Designing a nanobody against a bacterial DUF1292 protein

The target is a bacterial DUF1292 domain-containing protein, possibly just one domain of it. The binding site combines its N-terminal residues, a strand and the face of a helix.

Target sequence: MPYRFEREARTPYSEVFIIEDEEGNEVGRVDIHFTPSVTYATLCVQDGMDEEAVQDLISQIDERLVMTTDPYREDFVVTVWKGREAGVYSDEDEETEEELDFEDTDNGHRR

Starting nanobody: QVQLVESGGGLVQAGGSLRLSCAASESLSSLIAVGWFRQAPGPEREFVATIFLRSGKEYYRNSVKGRFTISRDNAKNTVYLQMNNMKPEDTAVYYCAAETLDGDSYTVGYNYWGQGTQVTVSS

Predicted structure:
């Protein structure tokens, strides 16, 4: 199946995509860094994605996102992590993680 | 900037075959992918098949695997969908779509669409 990629960020030498399946479900994200010779990526995918699906996704990332930007890359090195997004933290956003309540427990004791 | 023109749709009996054509206004070498999507009565357009033009890799919806074959003719800037052993559930408007290199769009994927061609499979 062809994945859908939604660009979240772009610099002259890097891109970040959210990855969706054909039904629109988020299945992962990829952070891509273009260097003079090797393209590096960190790929985060849901725990349930099997190895064949991950390899297929890497192939699509390379062909659709990497080779389109740098067709002369010497290699594409992908580090894969499995899991889910724990939260999004922003300096100016009301959207804060349900963070741990940092209570001043027993630490409020001063002598 | 890419124009896509579908042809080859029509009426076919169950078990029969049709071949759809998608002629592109630009060289296929300037495209990342060409795919086919379909929309039956209902709200959602569904993926059918795609070919990635650099690698030649083909992808198919599970329900059409083994029955439909995507192919291309670079000299004619045309992509084909050969549909065999057709079933009533294949009845839909079929759309050709292309993914190109020329967008700074937030969404990467099929940027240009044809007008569609009706395919009807009678039982």
């Amino acid at each position: 199946m062809p994945y859908r990629f939604e660009r979240e960020a772009r610099t002259p030498y890097s891109e970040v995509f959210i990855i969706e399946d054909e039904e629109g479900n988020e299945v992962g994200r990829v952070d891509i860094h273009f260097t003079p010779s090797v393209t590096y990526a960190t790929l985060c995918v849901q725990d349930g994605m099997d190895e064949e699906a991950v390899q297929d996704l890497i192939s699509q990332i390379d062909e659709r996102l990497v080779m389109t930007t740098d067709p002369y890359r010497e290699d594409f090195v992908v580090t894969v992590w499995k899991g889910r997004e724990a939260g999004v933290y922003s300096d100016e956003d009301e959207e804060t993680e349900e963070e741990l309540d940092f209570e001043d427990t027993d630490n409020g004791h001063r002598r | 900037q890419v124009q896509l023109v579908e042809s080859g749709g029509g009426l076919v009996q169950a078990g029969g075959s049709l071949r759809l054509s998608c002629a592109a206004s630009e060289s296929l070498s300037s495209l990342i992918a060409v795919g086919w999507f379909r929309q039956a009565p209902g709200p959602e357009r569904e993926f059918v098949a795609t070919i990635f033009l650099r690698s030649g890799k083909e992808y198919y919806r599970n329900s059409v695997k083994g029955r439909f074959t995507i192919s291309r003719d670079n000299a004619k800037n045309t992509v084909y969908l050969q549909m065999n052993n057709m079933k009533p559930e294949d009845t839909a408007v079929y759309y050709c779509a292309a993914e190109t290199l020329d967008g700074d769009s937030y969404t990467v994927g099929y940027n240009y669409w044809g007008q569609g061609t009706q395919v009807t499979v009678s039982s």

Numbering runs sequentially along each chain rather than following an antibody scheme. All structures and binding effects here are computed, not measured in a laboratory. Each round mutates the current lead, initially the starting nanobody.

Round 1. Would you expect E99S/D104E to destabilise the complex? Prediction: yes, severely. In the binder's CDR3, E99 forms a salt bridge with target R64, and D104 with target R10. Serine removes one charge, while glutamate extends the other's reach. The variant cannot be placed reliably, and the two effects cannot be separated.

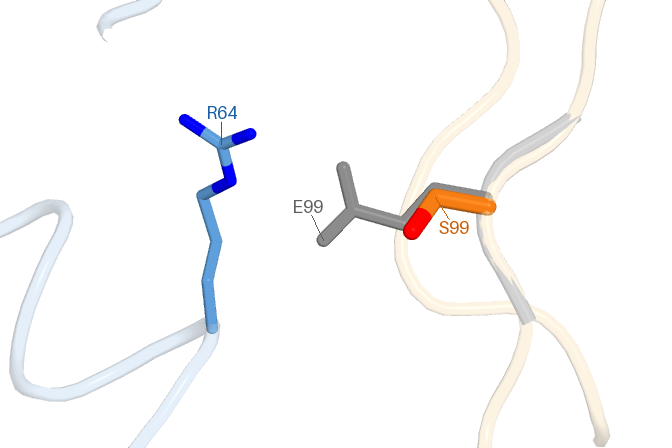
E99S laid onto the earlier pose beside target R64, with the old side chain gray, the new one orange and target residues blue. Here and below, any dashes link polar atoms that lie close in one sampled model; some don't hold up in repeat predictions, and the text doesn't count them.

Round 2. Is the interaction likely to be reinforced by Y59T/L101F? Prediction: no, likely undermined. Binder Y59, in CDR2, rests against target M1, D56 and Q60 and hydrogen-bonds to D56, while L101, in CDR3, meets target T68. One side chain shrinks and the other grows, but no dependable pose shows which matters.

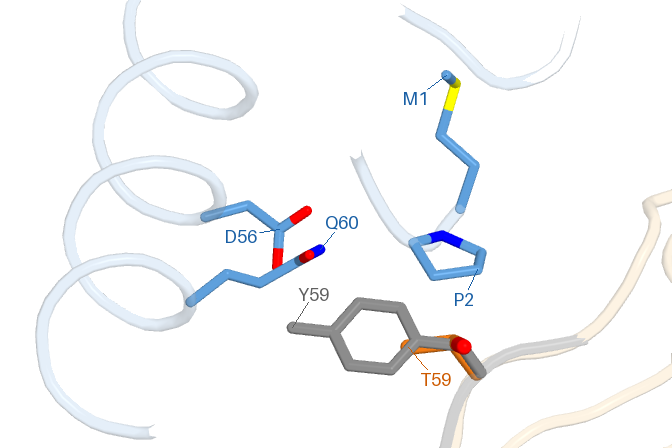
Y59T laid onto the earlier pose, with target M1, P2, D56 and Q60.

Round 3. Does F52Y/R54W strengthen or weaken the complex? Prediction: it weakens it greatly. These CDR2 residues lie along the target helix, F52 against E63 and R64, and R54 against M67. An added hydroxyl or a rigid indole might fit poorly here, though the variant's placement is too uncertain to tell.

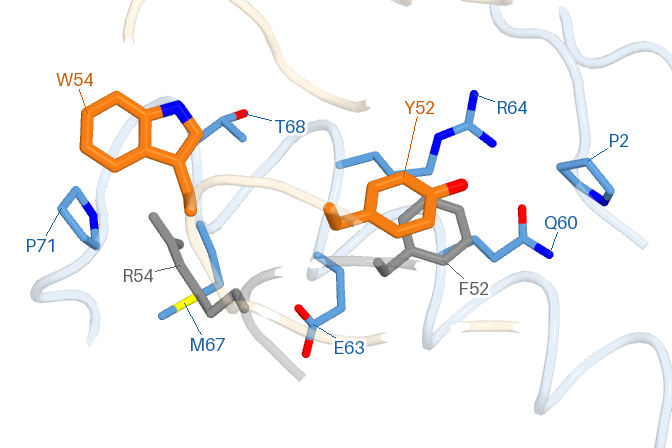
F52Y/R54W with target residues including E63, R64 and M67.

Round 4. Is S55D a gain or a loss for binding? Prediction: seemingly a loss. Binder S55, in CDR2, hydrogen-bonds to target E63 through both backbone and side chain. The variant has no trustworthy pose, but aspartate would replace a hydrogen-bond donor with a negative charge that plausibly repels E63.

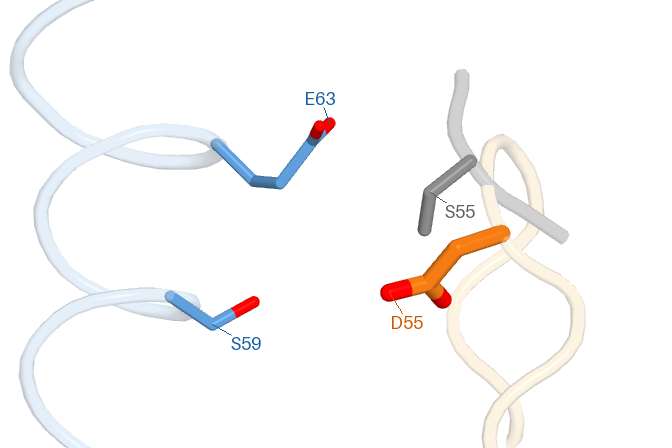
S55D with target S59 and E63.

Round 5. Would you expect S105A/T107V to help the binder engage the target? Prediction: yes, it should help. In CDR3, A105 keeps serine's backbone hydrogen bond to target R7. T107 only grazes target F5 and E6, whereas V107 settles against target R4. Nearby, binder F47 gains contact with target M1 and Y110 with target P2, while T50 loses P2 and Y59 loses M1. Valine's preference for strands may contribute, though neither mutation is tested alone. This becomes the current lead.

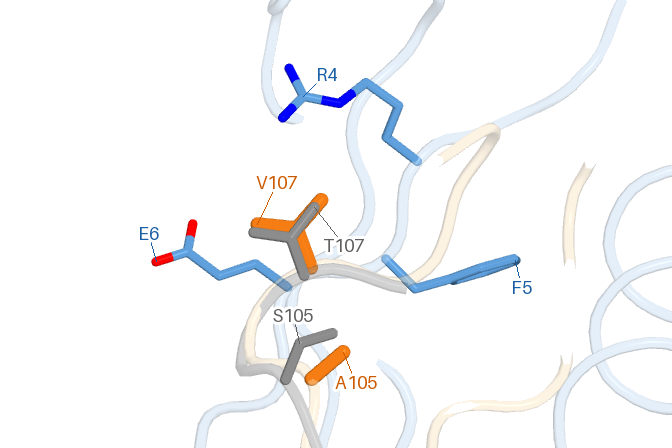
S105A/T107V with target R4, F5 and E6.

Round 6. Would you expect E99P/G109W to destabilise the complex? Prediction: yes, severely. Proline removes binder E99's salt bridge to target R64, and tryptophan adds bulk where binder G109 just brushes that arginine. Either could disrupt CDR3, and no reliable pose emerges.

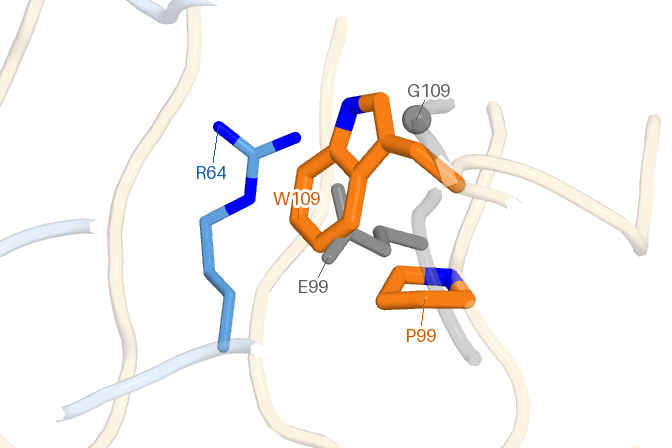
E99P/G109W with target R64.

Round 7. Is the interaction likely to be reinforced by Y106D? Prediction: no, likely left as is. Both residues pair with target R7 backbone to backbone, which probably makes the side chain secondary. The current lead keeps its tyrosine.

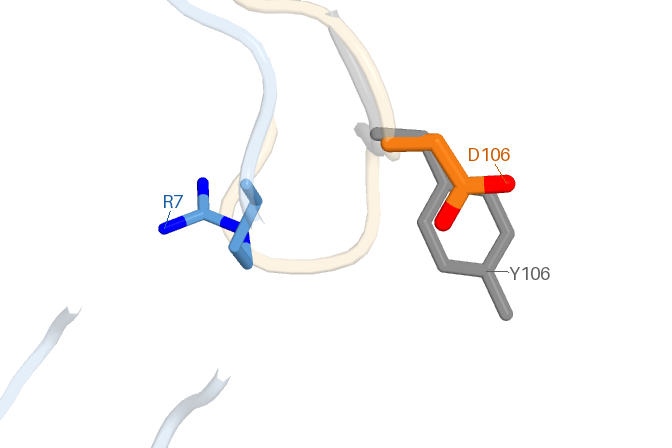
Y106D with target R7.

Round 8. Does L101F strengthen or weaken the complex? Prediction: it strengthens it. Like leucine, the binder's phenylalanine lies against target T68, and its broader ring may cover the helix better. This points to Y59T as the problem in round 2, although the background has since changed. L101F is carried forward.

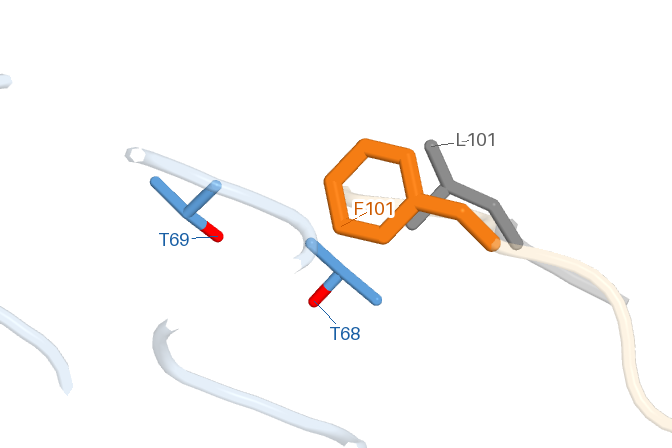
L101F with target T68 and T69.

Round 9. Is G103P/Y106D a gain or a loss for binding? Prediction: seemingly a gain. Binder P103 retains glycine's backbone hydrogen bonds to target R7 and R10, and D106 still pairs with R7. Binder R54 adds a backbone hydrogen bond to target E63. Since Y106D alone was neutral earlier, proline is the likelier contributor, perhaps by stiffening CDR3 in a suitable shape. Both mutations join the current lead.

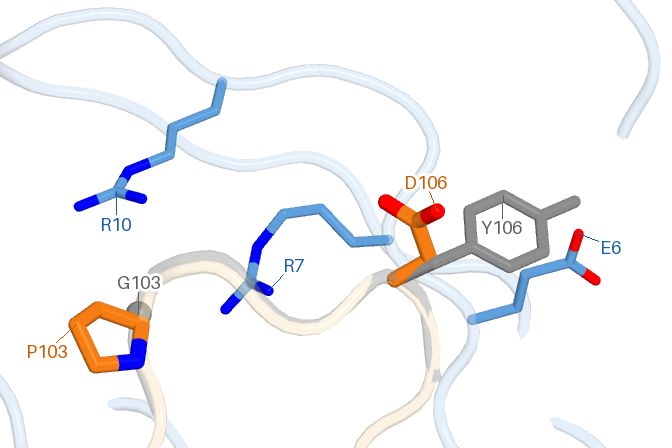
G103P/Y106D with target E6, R7 and R10.

Round 10. Would you expect D102E/P103T to help the binder engage the target? Prediction: no, it should hinder engagement greatly. Binder D102 skims target R7, while E102 makes no lasting contact, and T103 keeps proline's backbone bonds. Binder R54 loses its backbone bond to target E63, and V108 trades side-chain contact with target F5 for F17. Lost loop rigidity is a possible cause, but glutamate may share responsibility.

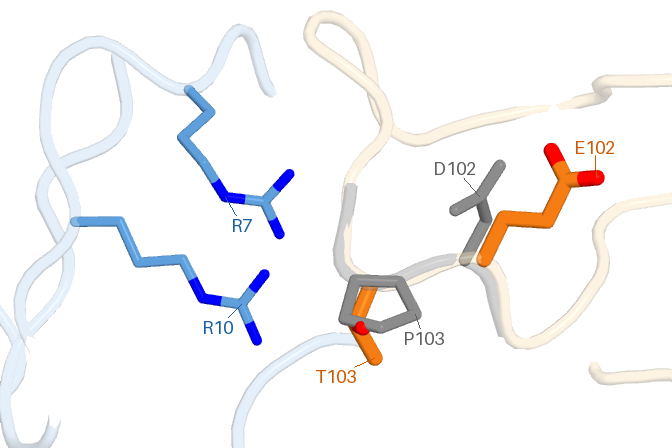
D102E/P103T with target R7 and R10.

Round 11. Would you expect V108I to destabilise the complex? Prediction: no, stability likely stays about the same. Isoleucine preserves valine's backbone pairing with target F5 and its contacts with F5 and L65, and also reaches F17. Binder K57 gains contact with target S59, but D104 loses its salt bridge to target R10. These shifts may cancel, and valine stays.

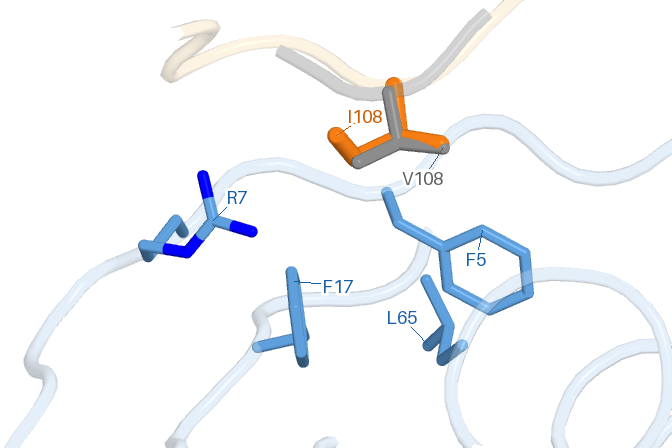
V108I with target F5, R7, F17 and L65.

Round 12. Is the interaction likely to be reinforced by Y59S? Prediction: no, likely left as is. Serine gives up tyrosine's contacts with target M1, D56 and Q60 but hydrogen-bonds to the M1 backbone. The ring thus appears dispensable, so its loss alone probably does not explain round 2. The current lead is unchanged.

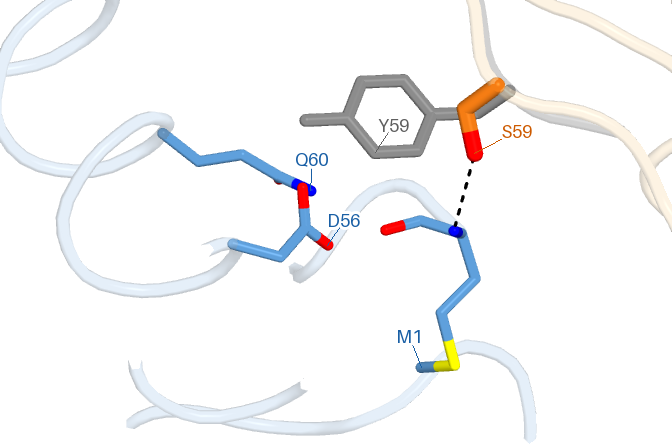
Y59S with target M1, D56 and Q60.

Round 13. Does Y59W/G109R strengthen or weaken the complex? Prediction: it weakens it greatly. Binder W59 meets target D56 and S59, leaving M1 and Q60. Where G109 lightly touched target R64, R109 puts a positive charge near target R4. Binder F37 gains contact with target P2, but R54 and S55 lose their backbone bonds to target E63. Charge repulsion and a displaced CDR2 are both plausible causes.

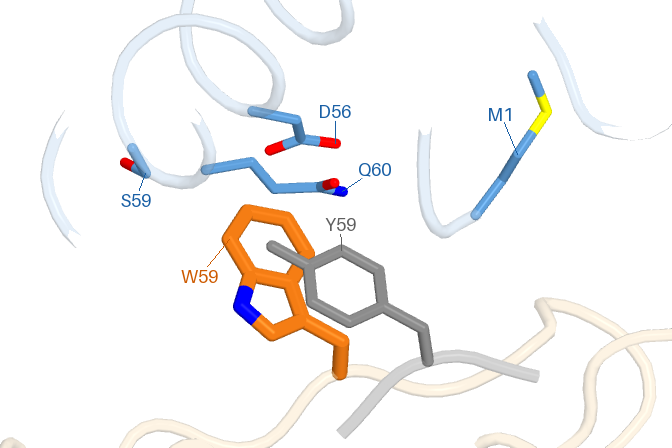
Y59W with target M1, D56, S59 and Q60.

Round 14. Is L53F a gain or a loss for binding? Prediction: seemingly a gain. Either side chain at this CDR2 position makes only glancing contact with target E63, though binder K57 now leans on target S59. The contacts do little to explain the improvement. L53F is carried forward.

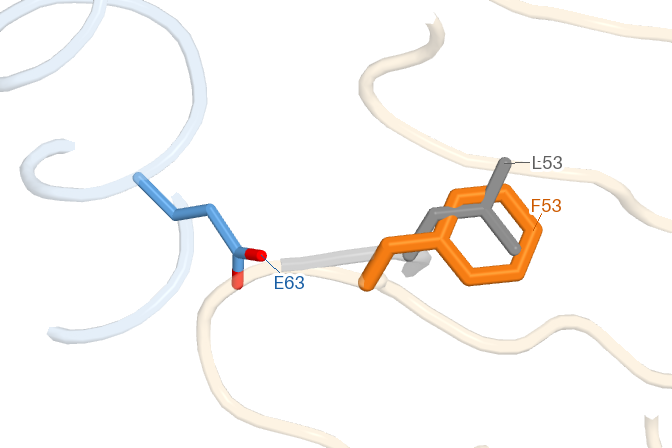
L53F with target E63.

Round 15. Would you expect P103S/V108A to help the binder engage the target? Prediction: no, it should hinder engagement greatly. Both positions keep their backbone bonds, but binder A108, still touching target F5, no longer reaches L65. Binder I32, F47 and F52 lose contact with target R64, M1 and Q60 respectively, while F52 and Y59 gain other contacts. A looser loop, an underfilled hydrophobic patch or both may be responsible.

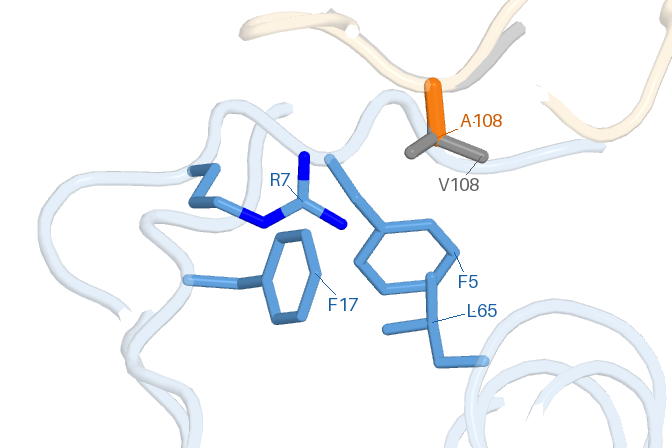
V108A with target F5, R7, F17 and L65.

Round 16. Would you expect E99Y to destabilise the complex? Prediction: yes, severely. Tyrosine cannot reproduce binder E99's salt bridge to target R64, and the variant has no convincing pose. This single mutation agrees with rounds 1 and 6, suggesting that the negative charge matters.

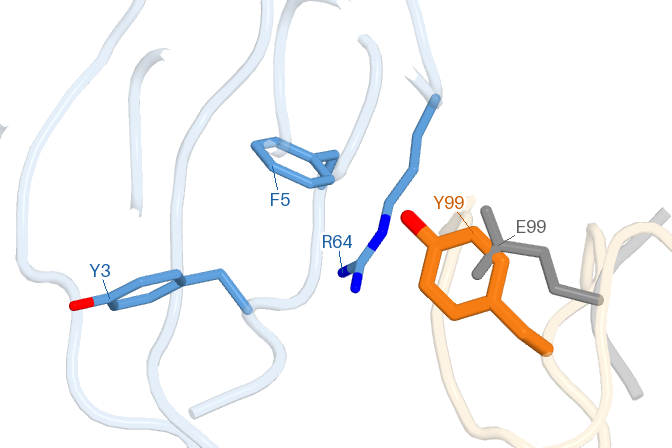
E99Y with target Y3, F5 and R64.

The best design is the one from round 14, carrying L53F/L101F/G103P/S105A/Y106D/T107V. It is predicted to bind far better than the starting nanobody, with a confidently modelled interface.

Final nanobody: QVQLVESGGGLVQAGGSLRLSCAASESLSSLIAVGWFRQAPGPEREFVATIFFRSGKEYYRNSVKGRFTISRDNAKNTVYLQMNNMKPEDTAVYYCAAETFDPDADVVGYNYWGQGTQVTVSS

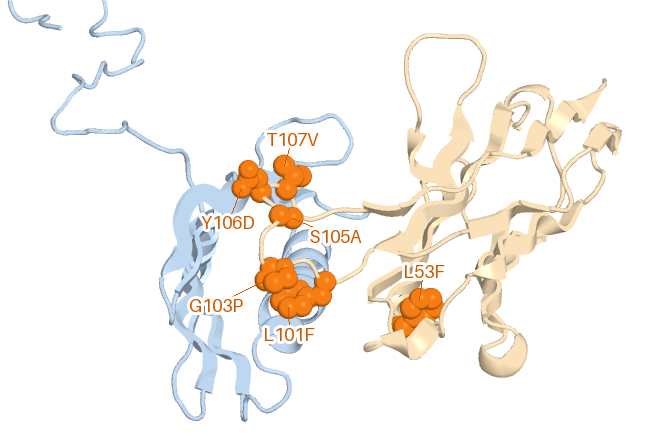
The final complex, with the target pale blue, the binder pale orange and side chains that differ from the start as orange spheres.

The predictions favor a CDR3 that pairs its backbone with target F5 and R7 and presents glutamate at 99 to target R64. They favor proline at binder position 103, valine or isoleucine at 108 against target F5 and L65, and phenylalanine at 101 against target T68. A105 and V107 help as a pair. In CDR2, the favored arrangement keeps F52 and R54 along the target helix, S55 donating hydrogen bonds to target E63, and phenylalanine at 53. Binder position 59 tolerates tyrosine or serine, and 106 tyrosine or aspartate.

The predictions argue against removing the binder's charge at 99 or placing an acid at 55, beside target E63. Large residues at binder position 109, replacing P103 and shrinking V108 also look risky, though that evidence comes only from paired mutations.